The starting design is a nanobody that sits with all three of its CDR loops against the target, an anti-sigma factor antagonist from Leptospiraceae. Nothing here has been tested at the bench: the structures and every change in binding come from computation.

Target sequence: MDVQVKDDIRIIKFSGAILKVDSDEIEKELSKLTQSSVKKIILDLTKVHNICSTALGIFVATKRKLKPMNGDIKVIVVDEDLIQLFEITMLDKVFEIFPDLSAAMEGFQLDEEDSN

Starting nanobody: QVQLVESGGGLVQAGGSLRLSCAASGRPLSVFDMGWFRQAPGKERDIVAAISNVGDRAYYADSVKGRFTISRDNAKNTVYLQMNSLKPEDTAVYYCNANRNFGLGPEGIVSWGQGTQVTVSS

This is the structural model for those sequences.
């Protein structure tokens, strides 16, 4: 996985399949971000075709950690099967999902306008 | 925030077709789930169709399934409603809206257009 910085947003890009064996590293990296002053995370899943339930649970837990800090985690997803997975598991009610990075970043901009 | 302007309404005979457009400015449409609603005289504003900001997932009221098609063109920042086989009961003011959750509830509604009149004569 690859981490990019844009303004106060951390963009974490995954590729291929996110398996249970990857979950420990993902949890450690996300824990570092939430223990710092980072409040805004984008998960870039544009090159992902499969995600295990353990990794999805880590993403939900990360959102919970960010909420008291007025932070959030937003998701970019384009794969039709993965979009359907979010719908079936009701994760599209937990996360805002977006078709690209520009849209996800705009989502954070709207959040700031609402809180002001 | 985002401004929405509907167009394409008018008078049409039963069995005819119209295509409504909803042009957005201020924000990219790819941020929003979009919907079309309609309000007939003396009635509440009812959902007609909705389309997700991810994929081409569309939802329709039972009364319009098979006759109406919602679509979006994010490059033109526009949402469309193709209305075929129009009936007098489709007569209403049609509104587009932008919202931040795929779905049909009132939560996350960000903006409404001003509406465009569709009148279907027999």

Residues are numbered sequentially along each chain, not by an antibody scheme. The nanobody's CDR1 lies along the target helix bearing Glu106 and Leu110. In CDR2, Val54 rests on the target's Ile83, Ile97, Phe98 and Pro99, while Arg57 pairs with Glu87. From CDR3, Arg100 reaches the target's Glu96, Asp111 and Asp114. Every swap below is made in the nanobody, and each mutant is compared with the working design, the best so far.

Problem: What happens when Ser30 in CDR1 changes to Ile?

Solution: The mutant underperforms badly in silico and is dropped. Ser30 only grazes the target's Pro99 and Ala103. With Ile there is no reliable placement of the nanobody, so contacts cannot explain the loss.

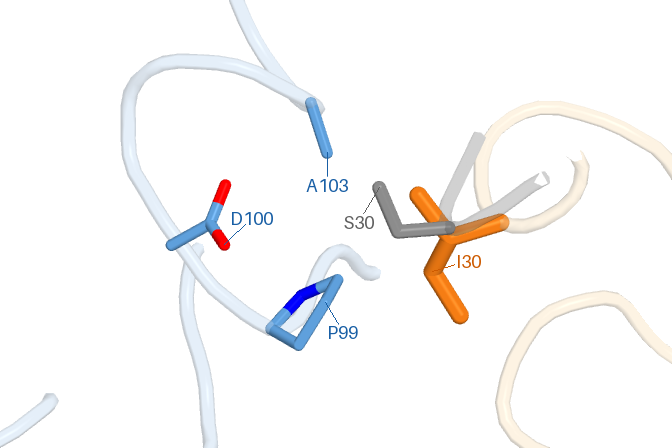
Ser30 to Ile near the target's Pro99, Asp100 and Ala103, with the old side chain gray, the new one orange and target residues blue. These views use one predicted model apiece and draw its polar contacts as dashes; some don't hold up in repeat predictions, and the text doesn't count them.

Problem: How does Phe102 to Lys, in CDR3, fare?

Solution: It is predicted to stabilize the complex greatly, and joins the working design. Lys keeps the backbone hydrogen bond that Phe makes to the target's Lys93 and adds contact with Asp92 and Ile97. A flexible, positive side chain plausibly suits this partly acidic, partly greasy spot, though no salt bridge appears.

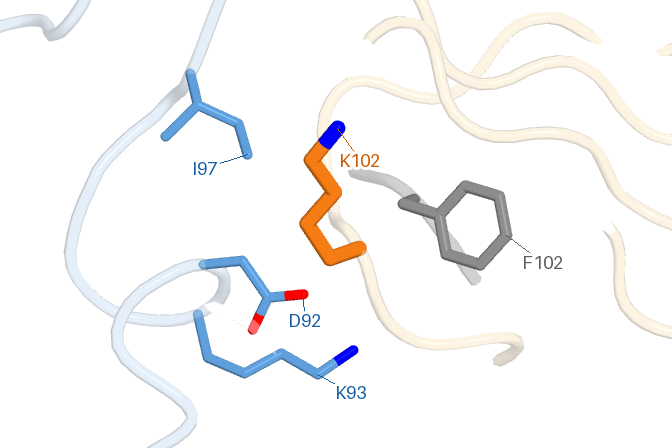
Phe102 to Lys beside the target's Asp92, Lys93 and Ile97.

Problem: What comes of pairing Phe32 to Leu in CDR1 with Arg57 to Leu in CDR2?

Solution: The pair is predicted to destabilize the complex severely and is discarded. In the working design, Phe32 leans on the target's Leu110, and Arg57 touches Ile83 and forms salt bridges with Glu80 and Glu87. Leucine offers neither ring nor charge, but the mutant has no trustworthy pose, and neither swap can be singled out.

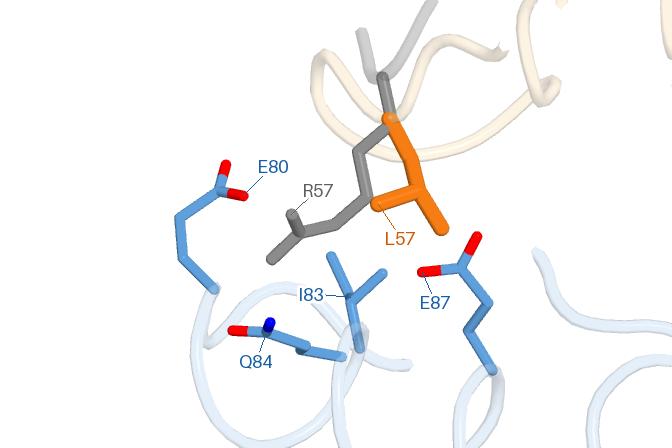
Arg57 to Leu near the target's Glu80, Ile83 and Glu87.

Problem: What about Val31 to Pro in CDR1, together with Arg57 to His?

Solution: The mutant performs about the same in silico, so the working design stands. Pro31 keeps Val's contact with the target's Glu106 and trades Ala103 for Phe98. His57 replaces the salt bridges to Glu80 and Glu87 with hydrogen bonds, suggesting that a polar partner may be enough for these acids.

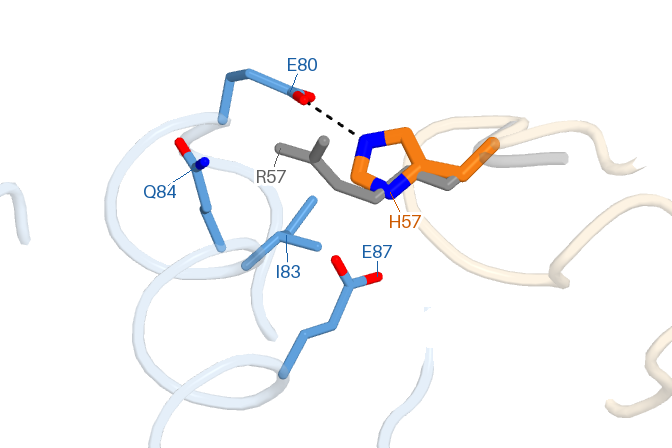
Arg57 to His near the target's Glu80, Ile83 and Glu87.

Problem: Does Leu29 to Ile, in CDR1, make a difference?

Solution: It outperforms the working design in silico and is kept. Neither side chain makes lasting contact with the target. Ile branches closer to the backbone and might influence the loop's shape, but that is conjecture.

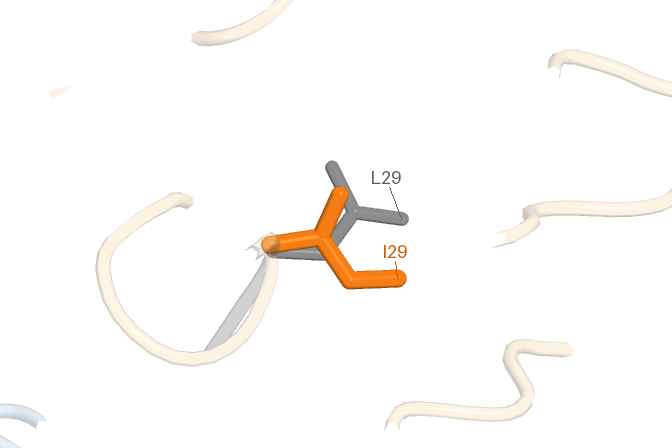
Leu29 to Ile, with no target residue close enough to draw.

Problem: How do Pro28 to Arg and Ser30 to Ile work together?

Solution: They are predicted to stabilize the complex, and both carry forward. Where Pro merely rests against the target's Glu106, Arg28 forms a salt bridge with it and hydrogen-bonds to Ser102. Ile30 settles onto the target's Pro99, and the nanobody's Arg27 gains a hydrogen bond to Gln109. Ile30 alone fared poorly in the starting design, so its effect seems to depend on the surrounding sequence.

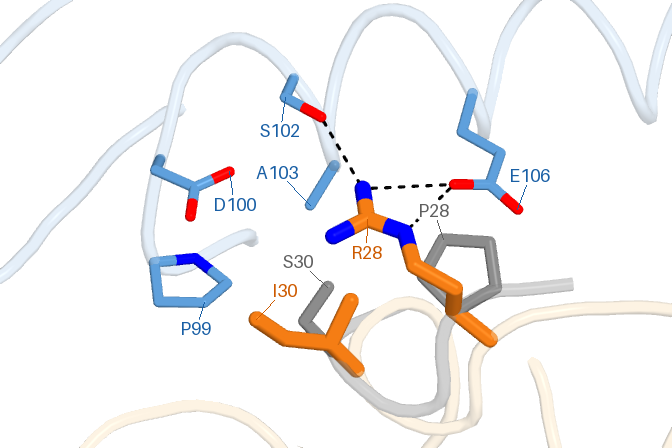
Pro28 to Arg and Ser30 to Ile by the target's Pro99, Ser102 and Glu106.

Problem: What follows from Ile30 to Tyr plus Val54 to Phe?

Solution: The mutant underperforms by a wide margin in silico, and neither swap stays. Tyr30 leaves the target's Pro99 for Ala103 and a hydrogen bond to Ser102. Phe54 holds Ile83 and Ile97 but loses Phe98 and Pro99. The nanobody's Lys102 also slips off Asp92, although its Gln1 gains a hydrogen bond to Asp114. The rings may be too bulky to sit snugly around Pro99.

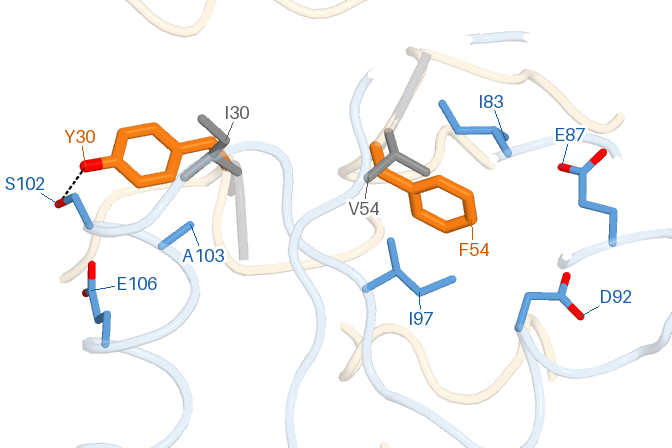
Val54 to Phe and Ile30 to Tyr, with the target's Ile83, Ile97, Ser102 and Ala103.

Problem: What does Ile109 to Val do in CDR3?

Solution: Predicted stability is essentially unchanged, and the swap is not adopted. It trims one carbon from a side chain that has no steady hold on the target before or after.

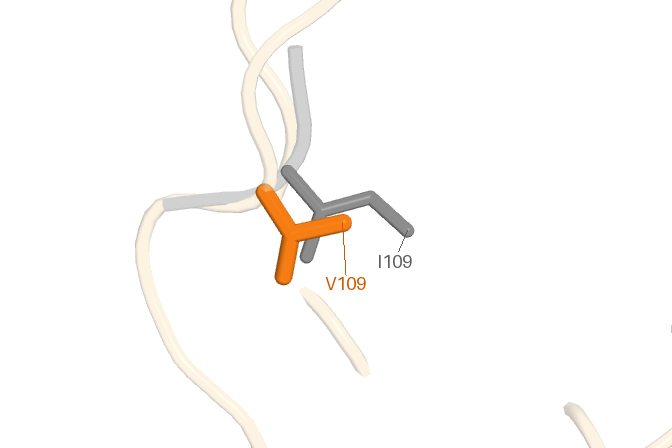
Ile109 to Val, with no target residue within drawing range.

Problem: How does the complex respond to Arg27 to Tyr in CDR1 with Asn53 to Asp in CDR2?

Solution: A large destabilization is predicted, so both are left behind. Tyr27 lies along the target helix and hydrogen-bonds to Glu113, but lacks Arg's salt bridges to Glu106 and Glu113. Asp53 loses Asn's hydrogen bond to the backbone of the target's Ile97, perhaps because it has no amide to donate one. New links from the nanobody's Gln1 to Glu113 and Arg28 to Asp100 do not make up the difference.

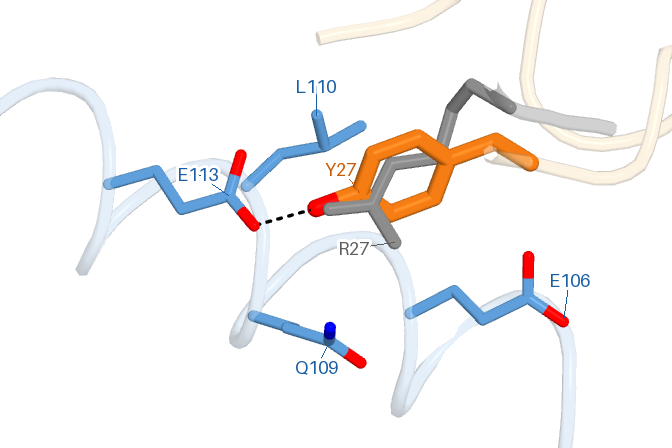
Arg27 to Tyr along the target's Glu106, Gln109, Leu110 and Glu113.

Problem: What is the effect of Ala58 to Pro in CDR2?

Solution: The mutant roughly ties in silico and is set aside. Proline restricts the backbone, but neither residue consistently touches the target.

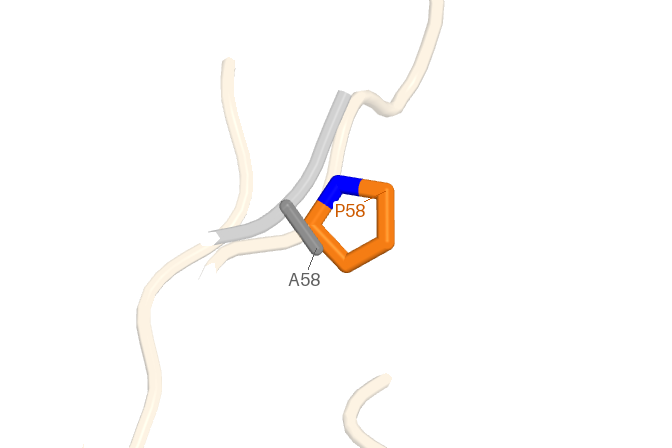
Ala58 to Pro, with no target residue near enough to show.

Problem: Where does Arg28 to Ile lead when joined by Gly103 to Val in CDR3?

Solution: This mutant heavily underperforms in silico and goes no further. Ile28 still touches the target's Glu106, but the salt bridge and the bond to Ser102 vanish, as does Arg27's bond to Gln109. Val103 improves on Gly's faint touch with a backbone hydrogen bond to the target's Lys93 and contact with Val94, while Val31 picks up Phe98 and Leu110. The lost polar contacts may outweigh these gains, though losing glycine's flexibility could also matter.

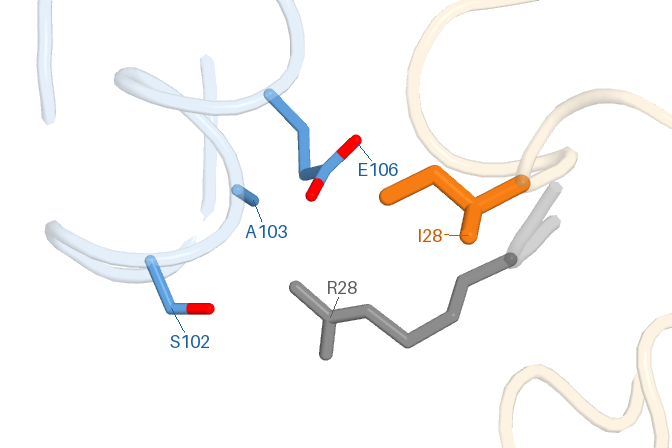
Arg28 to Ile beside the target's Ser102, Ala103 and Glu106.

Problem: How does Val54 to Thr play out?

Solution: The swap is predicted to destabilize the complex sharply, so Val stays. Thr has nearly the same shape, with a hydroxyl replacing a methyl, yet it loses the target's Ile97 and only brushes Ile83, Phe98 and Pro99. Val31 gains Leu110, but Arg57 loses its salt bridge to Glu80, and Lys102 leaves Asp92 and Ile97. This greasy patch probably makes a poor home for a hydroxyl.

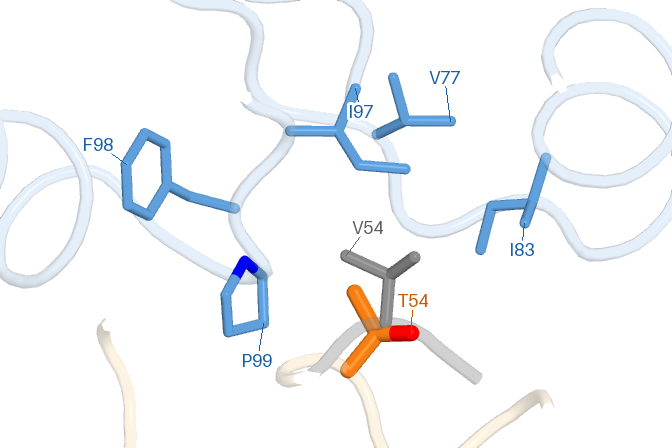
Val54 to Thr among the target's Ile83, Ile97, Phe98 and Pro99.

Problem: What if Ile30 returns to Ser while Gly55 in CDR2 changes to Leu?

Solution: In silico the mutant underperforms severely, and it is dropped. Ser30 gives up the firm contact with the target's Pro99. Leu55 presses on Glu80 and Ile83, which Gly hardly reaches, and Arg57's salt bridge to Glu80 disappears. Leu may crowd that pairing, but either swap could be responsible.

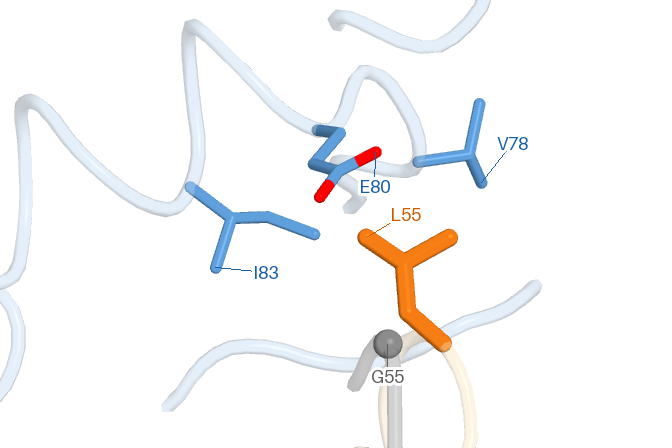
Gly55 to Leu near the target's Val78, Glu80 and Ile83.

Problem: What changes with Arg100 to Lys?

Solution: The complex is predicted to be destabilized, and Arg remains. Lys keeps the salt bridges to the target's Asp111 and Asp114, but loses the one to Glu96 and the hydrogen bond to Gly107's backbone. Arg's broad, forked tip likely serves more partners at once, despite lying near the target's positive Lys74.

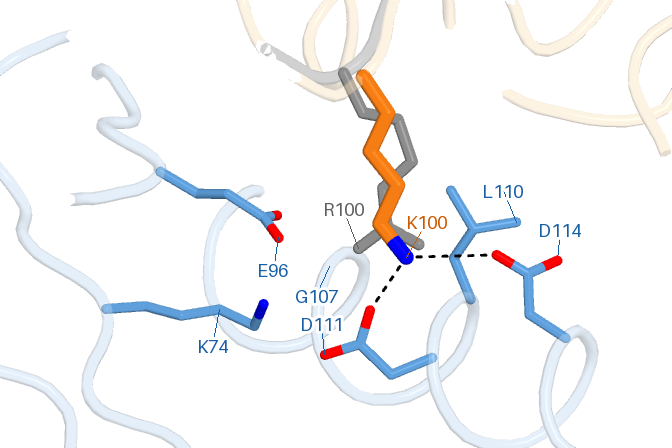
Arg100 to Lys amid the target's Lys74, Glu96, Gly107, Asp111 and Asp114.

Problem: How does Arg27 to Leu combine with Lys102 to Tyr?

Solution: The combination underperforms in silico and is not kept. Leu27 falls away from the target, giving up Glu106, Gln109, Leu110 and Glu113. Tyr102 retains the target's Asp92 but not Ile97. Both swaps remove a positive charge facing acidic residues, so either may contribute.

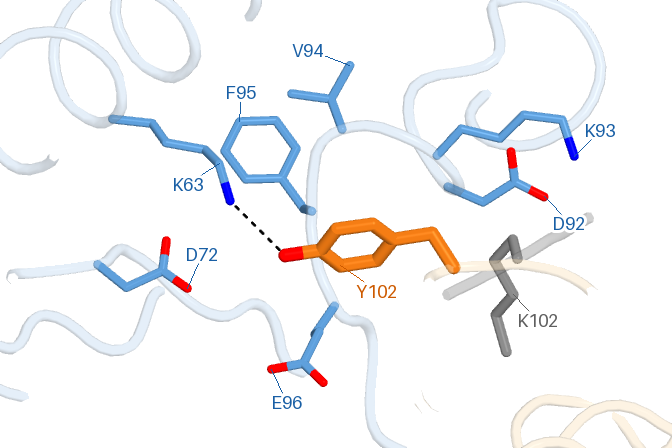
Lys102 to Tyr near the target's Asp92, Lys93 and Glu96.

Problem: What do Ala58 to Pro and Ile109 to Val do as a pair?

Solution: Together they outperform the working design in silico, and both are adopted. Each was neutral alone, and neither position gains a stable contact with the target. The interface offers no explanation, though an indirect effect on the loops is possible.

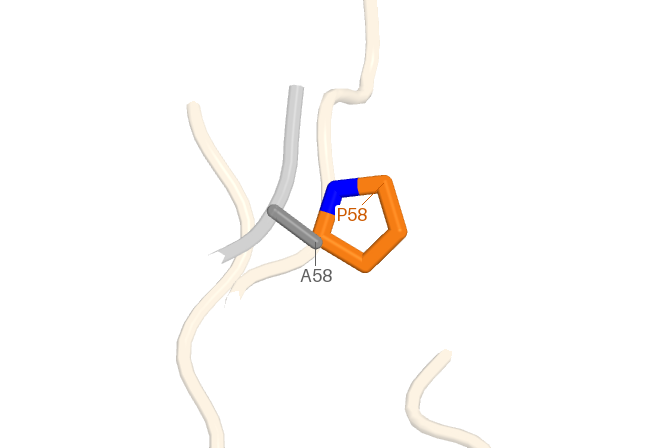
Ala58 to Pro, with no target residue close enough to appear.

Problem: What results from Arg27 to Leu with Arg28 to Phe?

Solution: These swaps are predicted to destabilize the complex greatly and are discarded. Leu27 again loses touch with the target. Phe28 lies against the target's Glu106 without Arg's salt bridge or its bond to Ser102, and the nanobody's Val54 loses Pro99. Uncharged, greasy side chains seem poorly matched to this acidic helix.

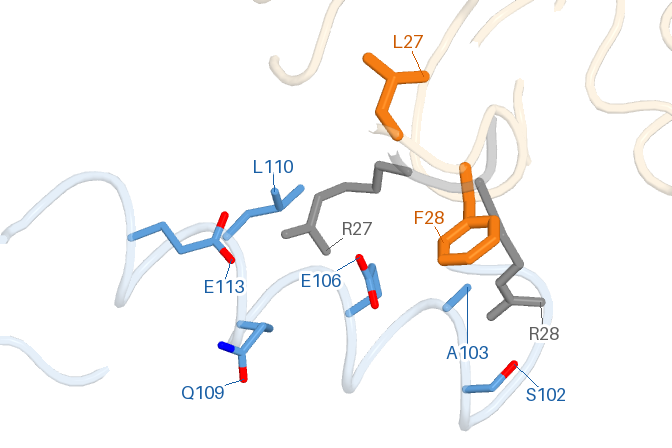
Arg28 to Phe and Arg27 to Leu by the target's Ser102, Glu106, Leu110 and Glu113.

The best design overall carries Pro28 to Arg, Leu29 to Ile, Ser30 to Ile, Ala58 to Pro, Phe102 to Lys and Ile109 to Val. It far outperforms the start in silico, with a confidently predicted interface.

Final nanobody: QVQLVESGGGLVQAGGSLRLSCAASGRRIIVFDMGWFRQAPGKERDIVAAISNVGDRPYYADSVKGRFTISRDNAKNTVYLQMNSLKPEDTAVYYCNANRNKGLGPEGVVSWGQGTQVTVSS

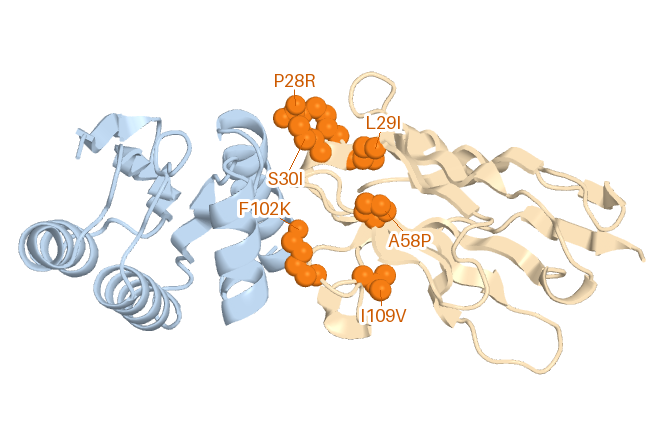
The final complex, with the target pale blue, the nanobody pale orange and side chains that differ from the start as orange spheres.

For this target, the predictions favor positive side chains around a compact hydrophobic contact. On the nanobody, that means Arg27 and Arg28 facing the helix that bears Glu106 and Glu113, Arg100 among Glu96, Asp111 and Asp114, and Lys102 against Asp92 and Ile97. Position 57 pairs Arg with the target's Glu80, though His is tolerated alongside Pro31. Position 54 favors small, nonpolar Val on the target's patch from Ile83 to Pro99. The best design supports it with Ile30 on Pro99, Asn53 bonded to Ile97's backbone and Phe32 on Leu110.

The clearest swaps to avoid are Thr at 54 and Lys at 100. On the weaker evidence of paired swaps, the predictions also disfavor removing the CDR1 arginines, adding bulk at 30, 54 or 55, and placing an acid at 53. Positions 29, 58 and 109 make no steady contact, yet the predictions prefer Ile at the first, and Pro and Val together at the others.